The target was an archaeal sulfurtransferase of the TusA family, a group of small sulfur-carrier proteins. The binder was a nanobody (VHH), numbered here sequentially along its chain rather than by an antibody scheme.

Target sequence: MVEVLDCKGMMCPMPIVQLAKKMRTMKVGDELELLSDDVGSREDVPSWCQRTGNQLVEAKESGGVFSYRIRKLK

Starting nanobody: QVQLQESGGGLVQAGGSLRLSCAASGNLSNIFRMGWYRQAPGKERELVAGIHSNGNTFYADSVKGRFTISRDNAKNTVYLQMNSLKPEDTAVYYCAVIKFDEDDEDTFSTYWGQGTQVTVSS

Predicted starting complex, target first:
Amino acid sequence: MVEVLDCKGMMCPMPIVQLAKKMRTMKVGDELELLSDDVGSREDVPSWCQRTGNQLVEAKESGGVFSYRIRKLK
Amino acid sequence: QVQLQESGGGLVQAGGSLRLSCAASGNLSNIFRMGWYRQAPGKERELVAGIHSNGNTFYADSVKGRFTISRDNAKNTVYLQMNSLKPEDTAVYYCAVIKFDEDDEDTFSTYWGQGTQVTVSS
């Protein structure tokens, strides 16, 4: 089950804060989709995934909205 | 607690260059990234450039190819080299540090400098 975490309108680092909070409630193997319209997320999200050991499965960008699909590995 | 001291702003003609500096002091452990934001009159503050603790850099599309962020780890100082300046670059530029909380790595704190004015005349 993939939940959508809508962080549009949030300035960095707020999307990462919300991502971290949501990940604590998820099970290993679960995925979520993070939405952001902040350009800083383009590097913050991959960097967060690398630091925490979770997988950035897919990153997309359309119309000023960034979509990240992230799988919990730990 | 992190203290940030910006410098290097000023008045410059279009096409010119400026170099901003941001010296950081205080508790500098667990930094996620350092960077620059700017705020023009009547607009919201926007991210300009950042450098992550692993050395990766990023830029807003509006400044790519013109601005370069760099870091001097020995001085805990971040620089923003701004070339080919345009009137639309006129803003107050703020240095920012984002760090993880030492007690809870899921919590971030953002620290801001006081800002330095950059004015680009036509």

The target's site consisted mainly of two helical stretches, M14 to R24 and V39 to T52, bordered by loop residues including M11, C12, P13 and K74. All structures and binding effects below were computed rather than measured, and they may be mistaken. Each mutant was built on the working design, the best one found up to that point, beginning with the starting nanobody.

## Mutant 1: D106->G and S109->N

These CDR3 edits removed a negative charge and exchanged a hydroxyl for an amide. The starting nanobody could not be placed reliably on the target, so neither old residue had known partners. As a variant of that design, the mutant was predicted to be about as effective a binder. Its placement was just as uncertain, and the edits were dropped.

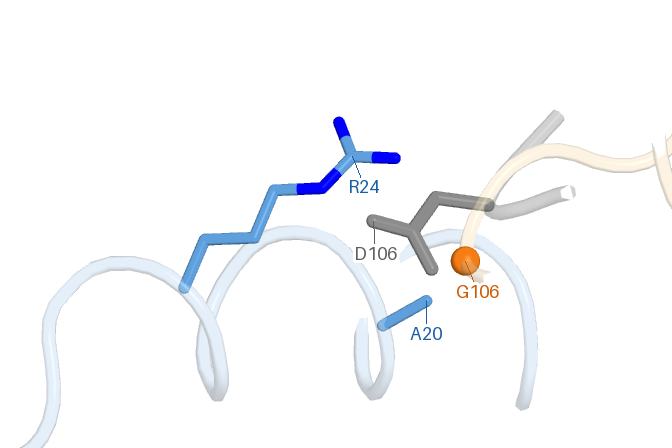
D106->G is shown near target A20 and R24, with the old side chain in gray, the new one in orange and target residues in blue. Throughout, dashed lines are the polar contacts of just the one model drawn; the text counts only contacts that most of the models share.

## Mutant 2: T107->Q and F108->L

CDR3 received a longer polar side chain next to a smaller hydrophobic one, again at positions without known partners. When modeled, the pair appeared to enhance binding greatly, and the mutant became the working design.

The nanobody now had a defined placement. Q107 lay against target A20 and R24 and hydrogen-bonded to the A20 backbone, while L108 rested on target I16. Glutamine's reach and leucine's compactness may have helped the loop settle along this helix, though this mutant could not separate their effects.

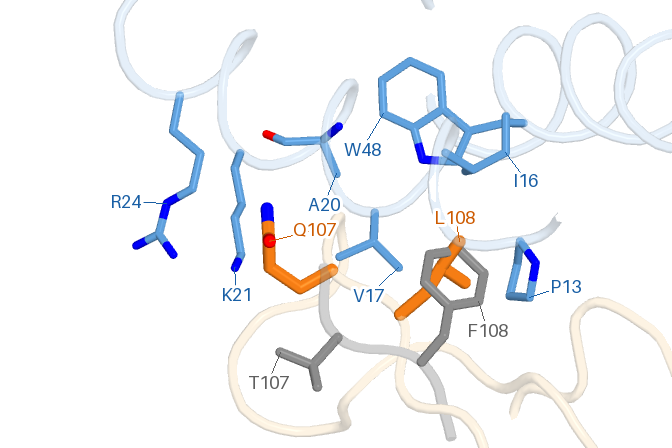
T107->Q and F108->L are shown with target I16, V17, A20, R24 and W48.

## Mutant 3: F100->A

This edit removed a CDR3 ring that lay against target W48, R51 and T52. The computed result was weaker binding, so F100 stayed.

Alanine only grazed target R51. Binder Y37 also lost its contacts with target M11 and C12, although binder D106 gained a salt bridge to target R24. A methyl group probably covered too little of the surface that the ring had buried.

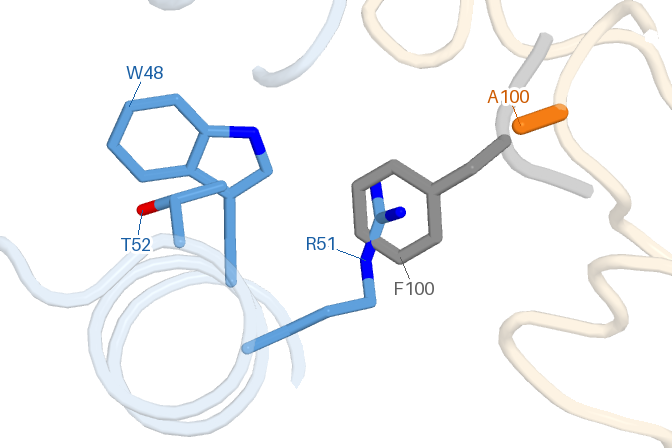
F100->A is shown with target W48, R51 and T52.

## Mutant 4: T110->I

T110, in CDR3, only brushed target P13. With isoleucine there, the variant was predicted to be a stronger binder, and it became the working design.

I110 sat properly against P13. Isoleucine keeps threonine's branching but replaces the hydroxyl with more hydrocarbon, which likely suited the nonpolar proline ring.

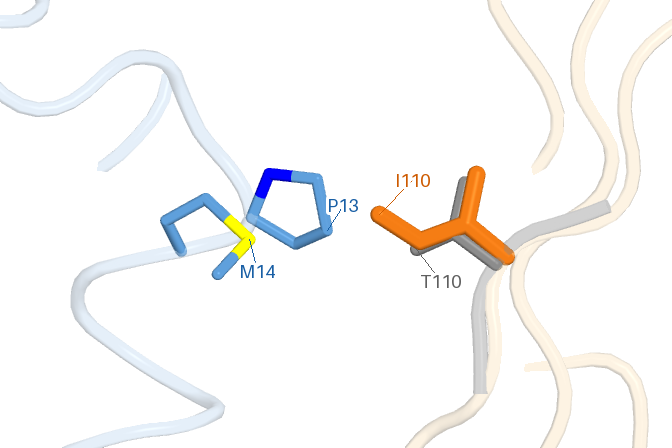
T110->I is shown with target P13 and M14.

## Mutant 5: I31->Y and F100->E

In CDR1, I31 hydrogen-bonded through its backbone to target R51, while F100 covered target W48, R51 and T52. The modeled pair appeared to leave binding essentially unaffected, and neither edit was kept.

E100 traded the ring's packing for a salt bridge to R51, which Y31 hardly reached. Binder F32 also gained contact with R51. The charge pair may have offset the lost packing, but the tyrosine's share was unknown.

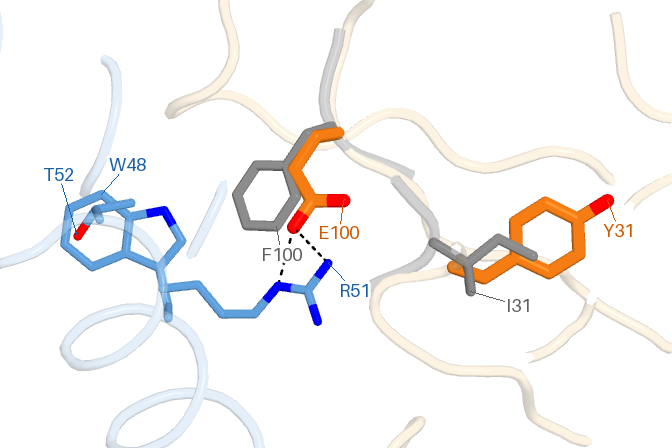
I31->Y and F100->E are shown with target W48, R51 and T52.

## Mutant 6: L108->F

This edit restored the original phenylalanine where L108 touched target I16. Much weaker binding was computed, and leucine was retained.

F108 reached both I16 and V17 of the target. However, binder D106 lost its contacts with target W48 and T52, and binder Q107 lost its hydrogen bond to target A20. The ring probably displaced the neighboring loop, which suggested that leucine had contributed to the gain in mutant 2.

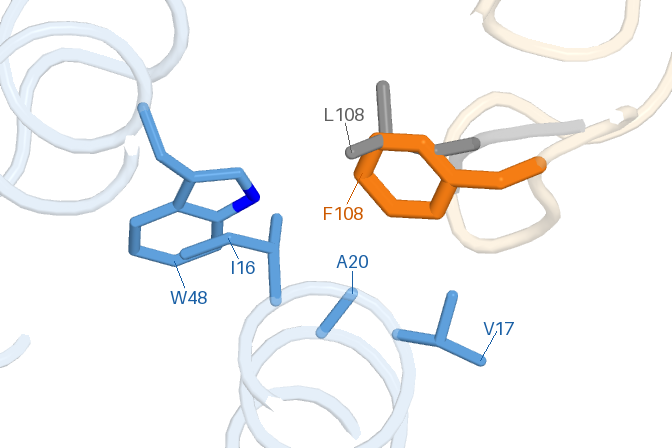
L108->F is shown with target I16, V17, A20 and W48.

## Mutant 7: F32->Y and I110->F

F32 in CDR1 nestled against target D44, S47 and W48, and I110 in CDR3 against target P13. The variant was predicted to be a far weaker binder and was discarded.

It no longer had a reliable placement, leaving no contacts to interpret. Both edits added bulk at interface positions, so either could have caused crowding.

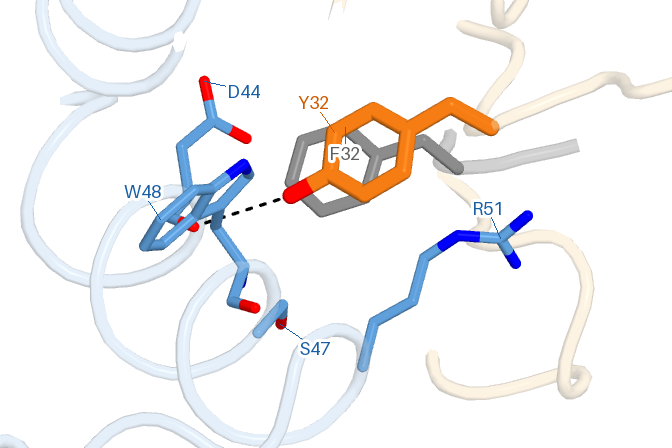
F32->Y is shown with target D44, S47, W48 and R51.

## Mutant 8: D104->E

D104, in CDR3, formed a salt bridge with target R24. Lengthening it by one methylene appeared to enhance binding in the model, and the edit entered the working design.

E104 made the same salt bridge, so the contacts did not explain the gain. The longer side chain may have reached the arginine with less strain on the loop.

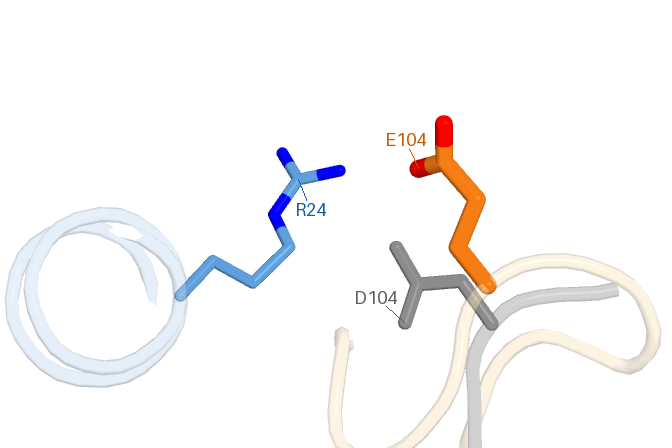
D104->E is shown with target R24.

## Mutant 9: L108->W

Tryptophan replaced a leucine that now touched both I16 and W48 of the target. The calculation gave much weaker binding, and the edit was rejected.

W108 met W48 but lost I16. Binder D106 gained contacts with target A20 and R24, while binder I31, N56 and F100 lost contacts along the other helix. As with phenylalanine, a large ring seemed to disturb the fit beyond its own position.

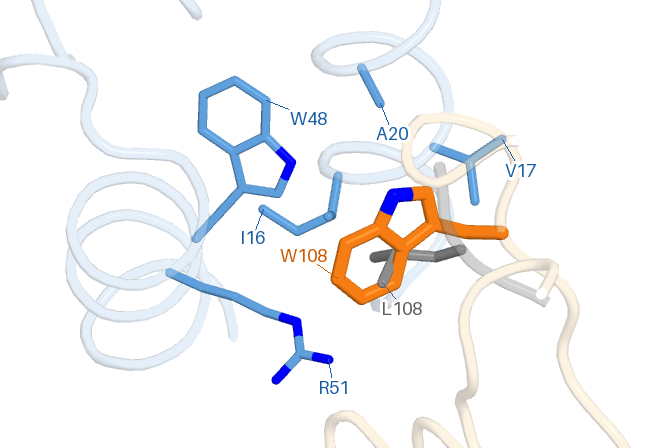
L108->W is shown with target I16, V17, A20, W48 and R51.

## Mutant 10: S53->N and S109->N

S53 in CDR2 lightly touched target R51, and S109 in CDR3 had no consistent partner. The double asparagine variant was predicted to be a stronger binder and became the working design.

Neither asparagine added a direct contact. Instead, binder D106 settled against target W48, and binder Q107 moved from target A20 and R24 to V17. The benefit may have come through loop shape, and it could not be assigned to either edit.

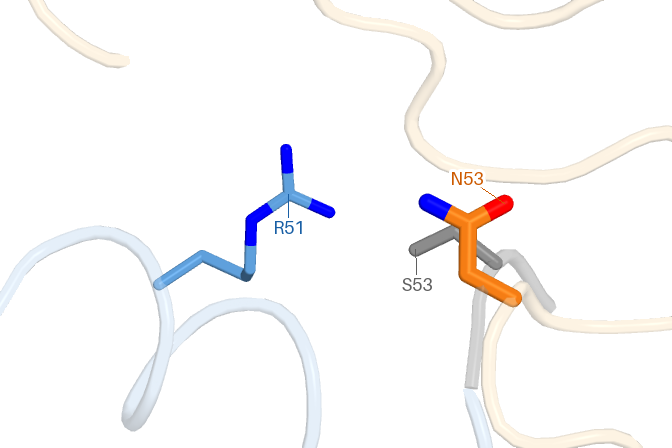
S53->N is shown with target R51.

## Mutant 11: F100->Q

A neutral amide replaced the ring lying across target W48, R51 and T52. In the model, this appeared to impair binding severely, so F100 remained.

Q100 touched and hydrogen-bonded to R51 but left W48 and T52. Binder E105 and D106 also lost their salt bridges to target K74. Like alanine, glutamine lacked the ring's broad face, and it had no charge to compensate as glutamate might have done.

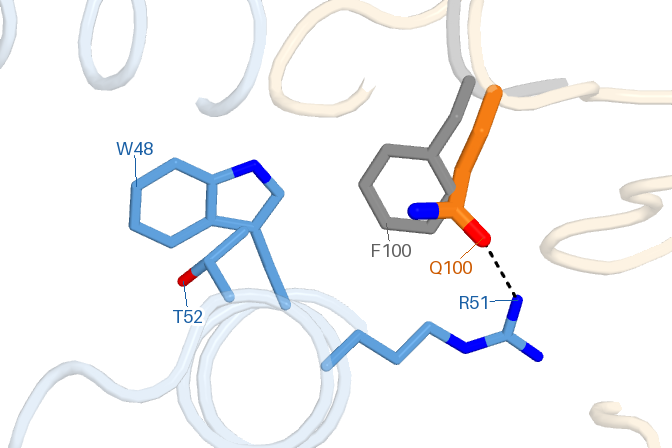
F100->Q is shown with target W48, R51 and T52.

## Mutant 12: F58->L and E104->D

F58 in CDR2 lay over target G40 and E43, while E104 by now made only slight contact with target R24. Much weaker binding was computed for the pair, and both edits were dropped.

L58 kept the same partners and D104 formed a salt bridge with R24, yet binder I31, N56 and F100 lost contacts with target R51, E43 and T52, respectively. Reversing mutant 8 probably cost something, and leucine may have covered the glycine less well than a flat ring.

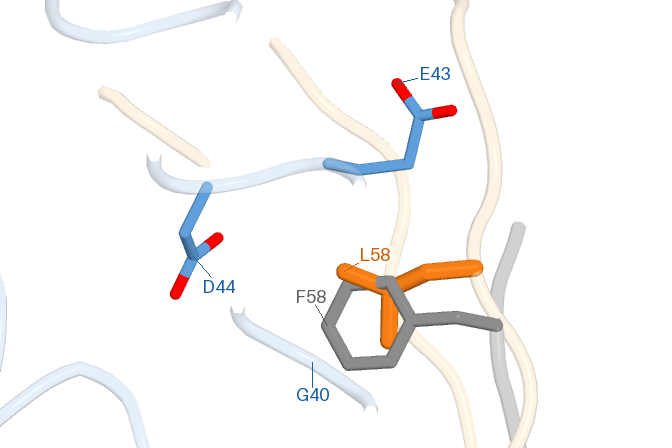
F58->L is shown with target G40, E43 and D44.

## Mutant 13: I31->V and I110->T

I31 held target R51 through a backbone hydrogen bond, and I110 leaned on target P13. This variant was predicted to be a weaker binder and was not kept.

V31 preserved the backbone bond, but T110 scarcely met P13, and binder D106 left target W48 and T52. In light of mutant 4, threonine was the likelier cause, although valine was not tested alone.

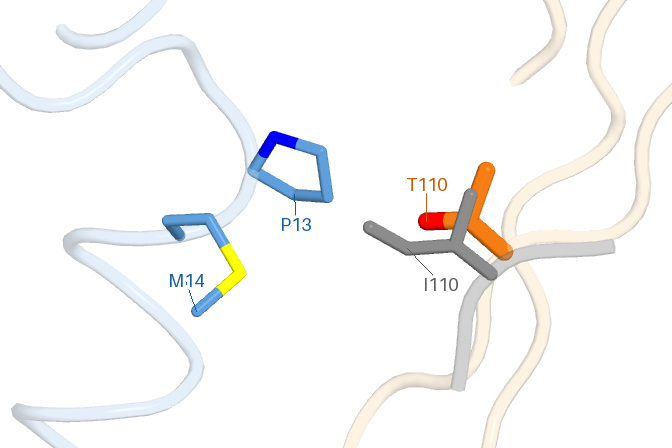
I110->T is shown with target P13 and M14.

## Mutant 14: E105->D and Q107->T

Both edits shortened CDR3 side chains. E105 had a salt bridge to target K74 and a backbone hydrogen bond to target R24, while Q107 touched target V17. Modeled together, the edits appeared to impair binding, and the working design stood.

D105 only skimmed R24, and T107 was left at the edge of target A20 and R24. Binder D106 lost its bridge to K74 as well. One or both replacements were probably too short to reach their former partners.

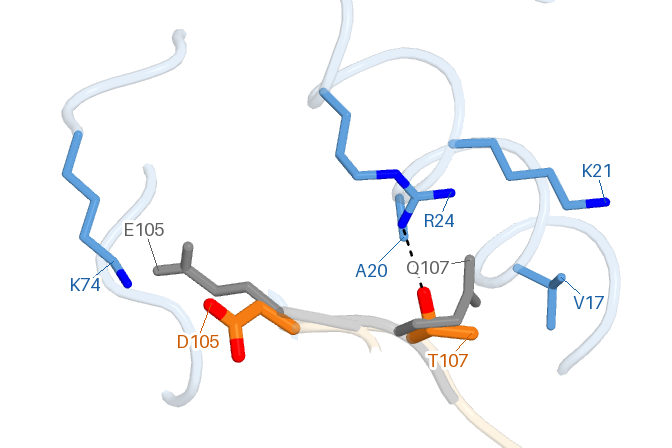
E105->D and Q107->T are shown with target V17, A20, K21, R24 and K74.

## Mutant 15: L108->F

Phenylalanine was tried in the updated background, where L108 touched target I16 and W48. The computed binding was much weaker, and leucine stayed.

F108 kept both partners and added target V17, but binder D106 lost its hold on W48 and binder E105 its bridge to target K74. Extra contact at one position again seemed to come at the expense of the surrounding loop.

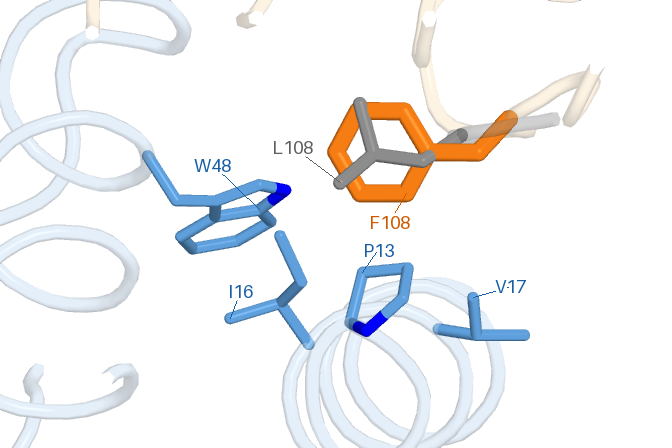
L108->F is shown with target P13, I16, V17 and W48.

## Mutant 16: N30->F and L108->M

N30 in CDR1 just grazed target R51, and L108 spanned target I16 and W48. The variant was predicted to be a far weaker binder and was set aside.

F30 gained nothing, and M108 touched only I16. Binder E105 lost its bridge to target K74, and binder D106 its backbone bond to W48. The resemblance to mutant 15 suggested that methionine could not reproduce leucine's branched shape, though F30 may have contributed.

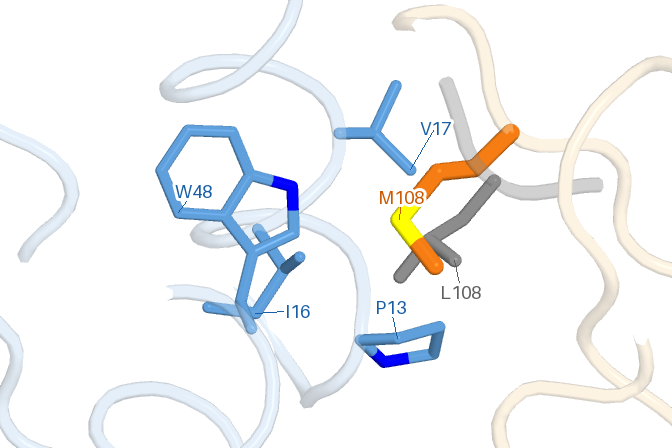
L108->M is shown with target P13, I16, V17 and W48.

## What the target wanted from a binder

The best design was mutant 10, carrying S53->N, D104->E, T107->Q, F108->L, S109->N and T110->I. It had a confidently modeled interface and was predicted to bind far better than the starting nanobody.

Final nanobody: QVQLQESGGGLVQAGGSLRLSCAASGNLSNIFRMGWYRQAPGKERELVAGIHNNGNTFYADSVKGRFTISRDNAKNTVYLQMNSLKPEDTAVYYCAVIKFDEDEEDQLNIYWGQGTQVTVSS

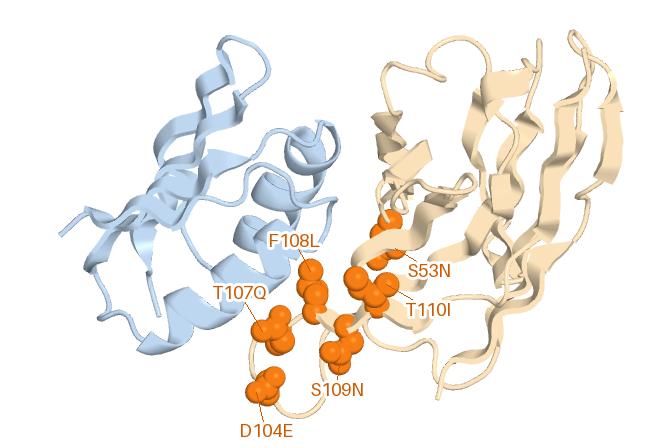
The final complex is shown with the target in pale blue, the binder in pale orange and the side chains that differ from the start as orange spheres.

The predictions favored a closely fitted hydrophobic center: leucine at binder position 108 against target I16 and W48, phenylalanine at 100 across target W48, R51 and T52, and isoleucine at 110 on target P13. Binder F32 and F58 lay along the helix bearing target G40 to W48, although each was changed only alongside another edit.

Around this center, the models favored an acidic CDR3, with glutamate at 104 near target R24, and E105 and D106 paired with target K74. Next to them, binder Q107 reached target V17. Other contacts were never tested by edits: binder R33, H52 and N56 supplied positive or polar partners for target D44 and E43, and framework Y37, R45 and W112 gathered around target M11.

The predictions argued against aromatic rings at 108, small or neutral polar residues at 100, and threonine at 110. Paired edits also cast doubt on added bulk at 32 or 110 and on shorter side chains at 105 or 107. Above all, they favored side chains that fitted without dislodging their neighbors, since a new local contact often came with losses elsewhere.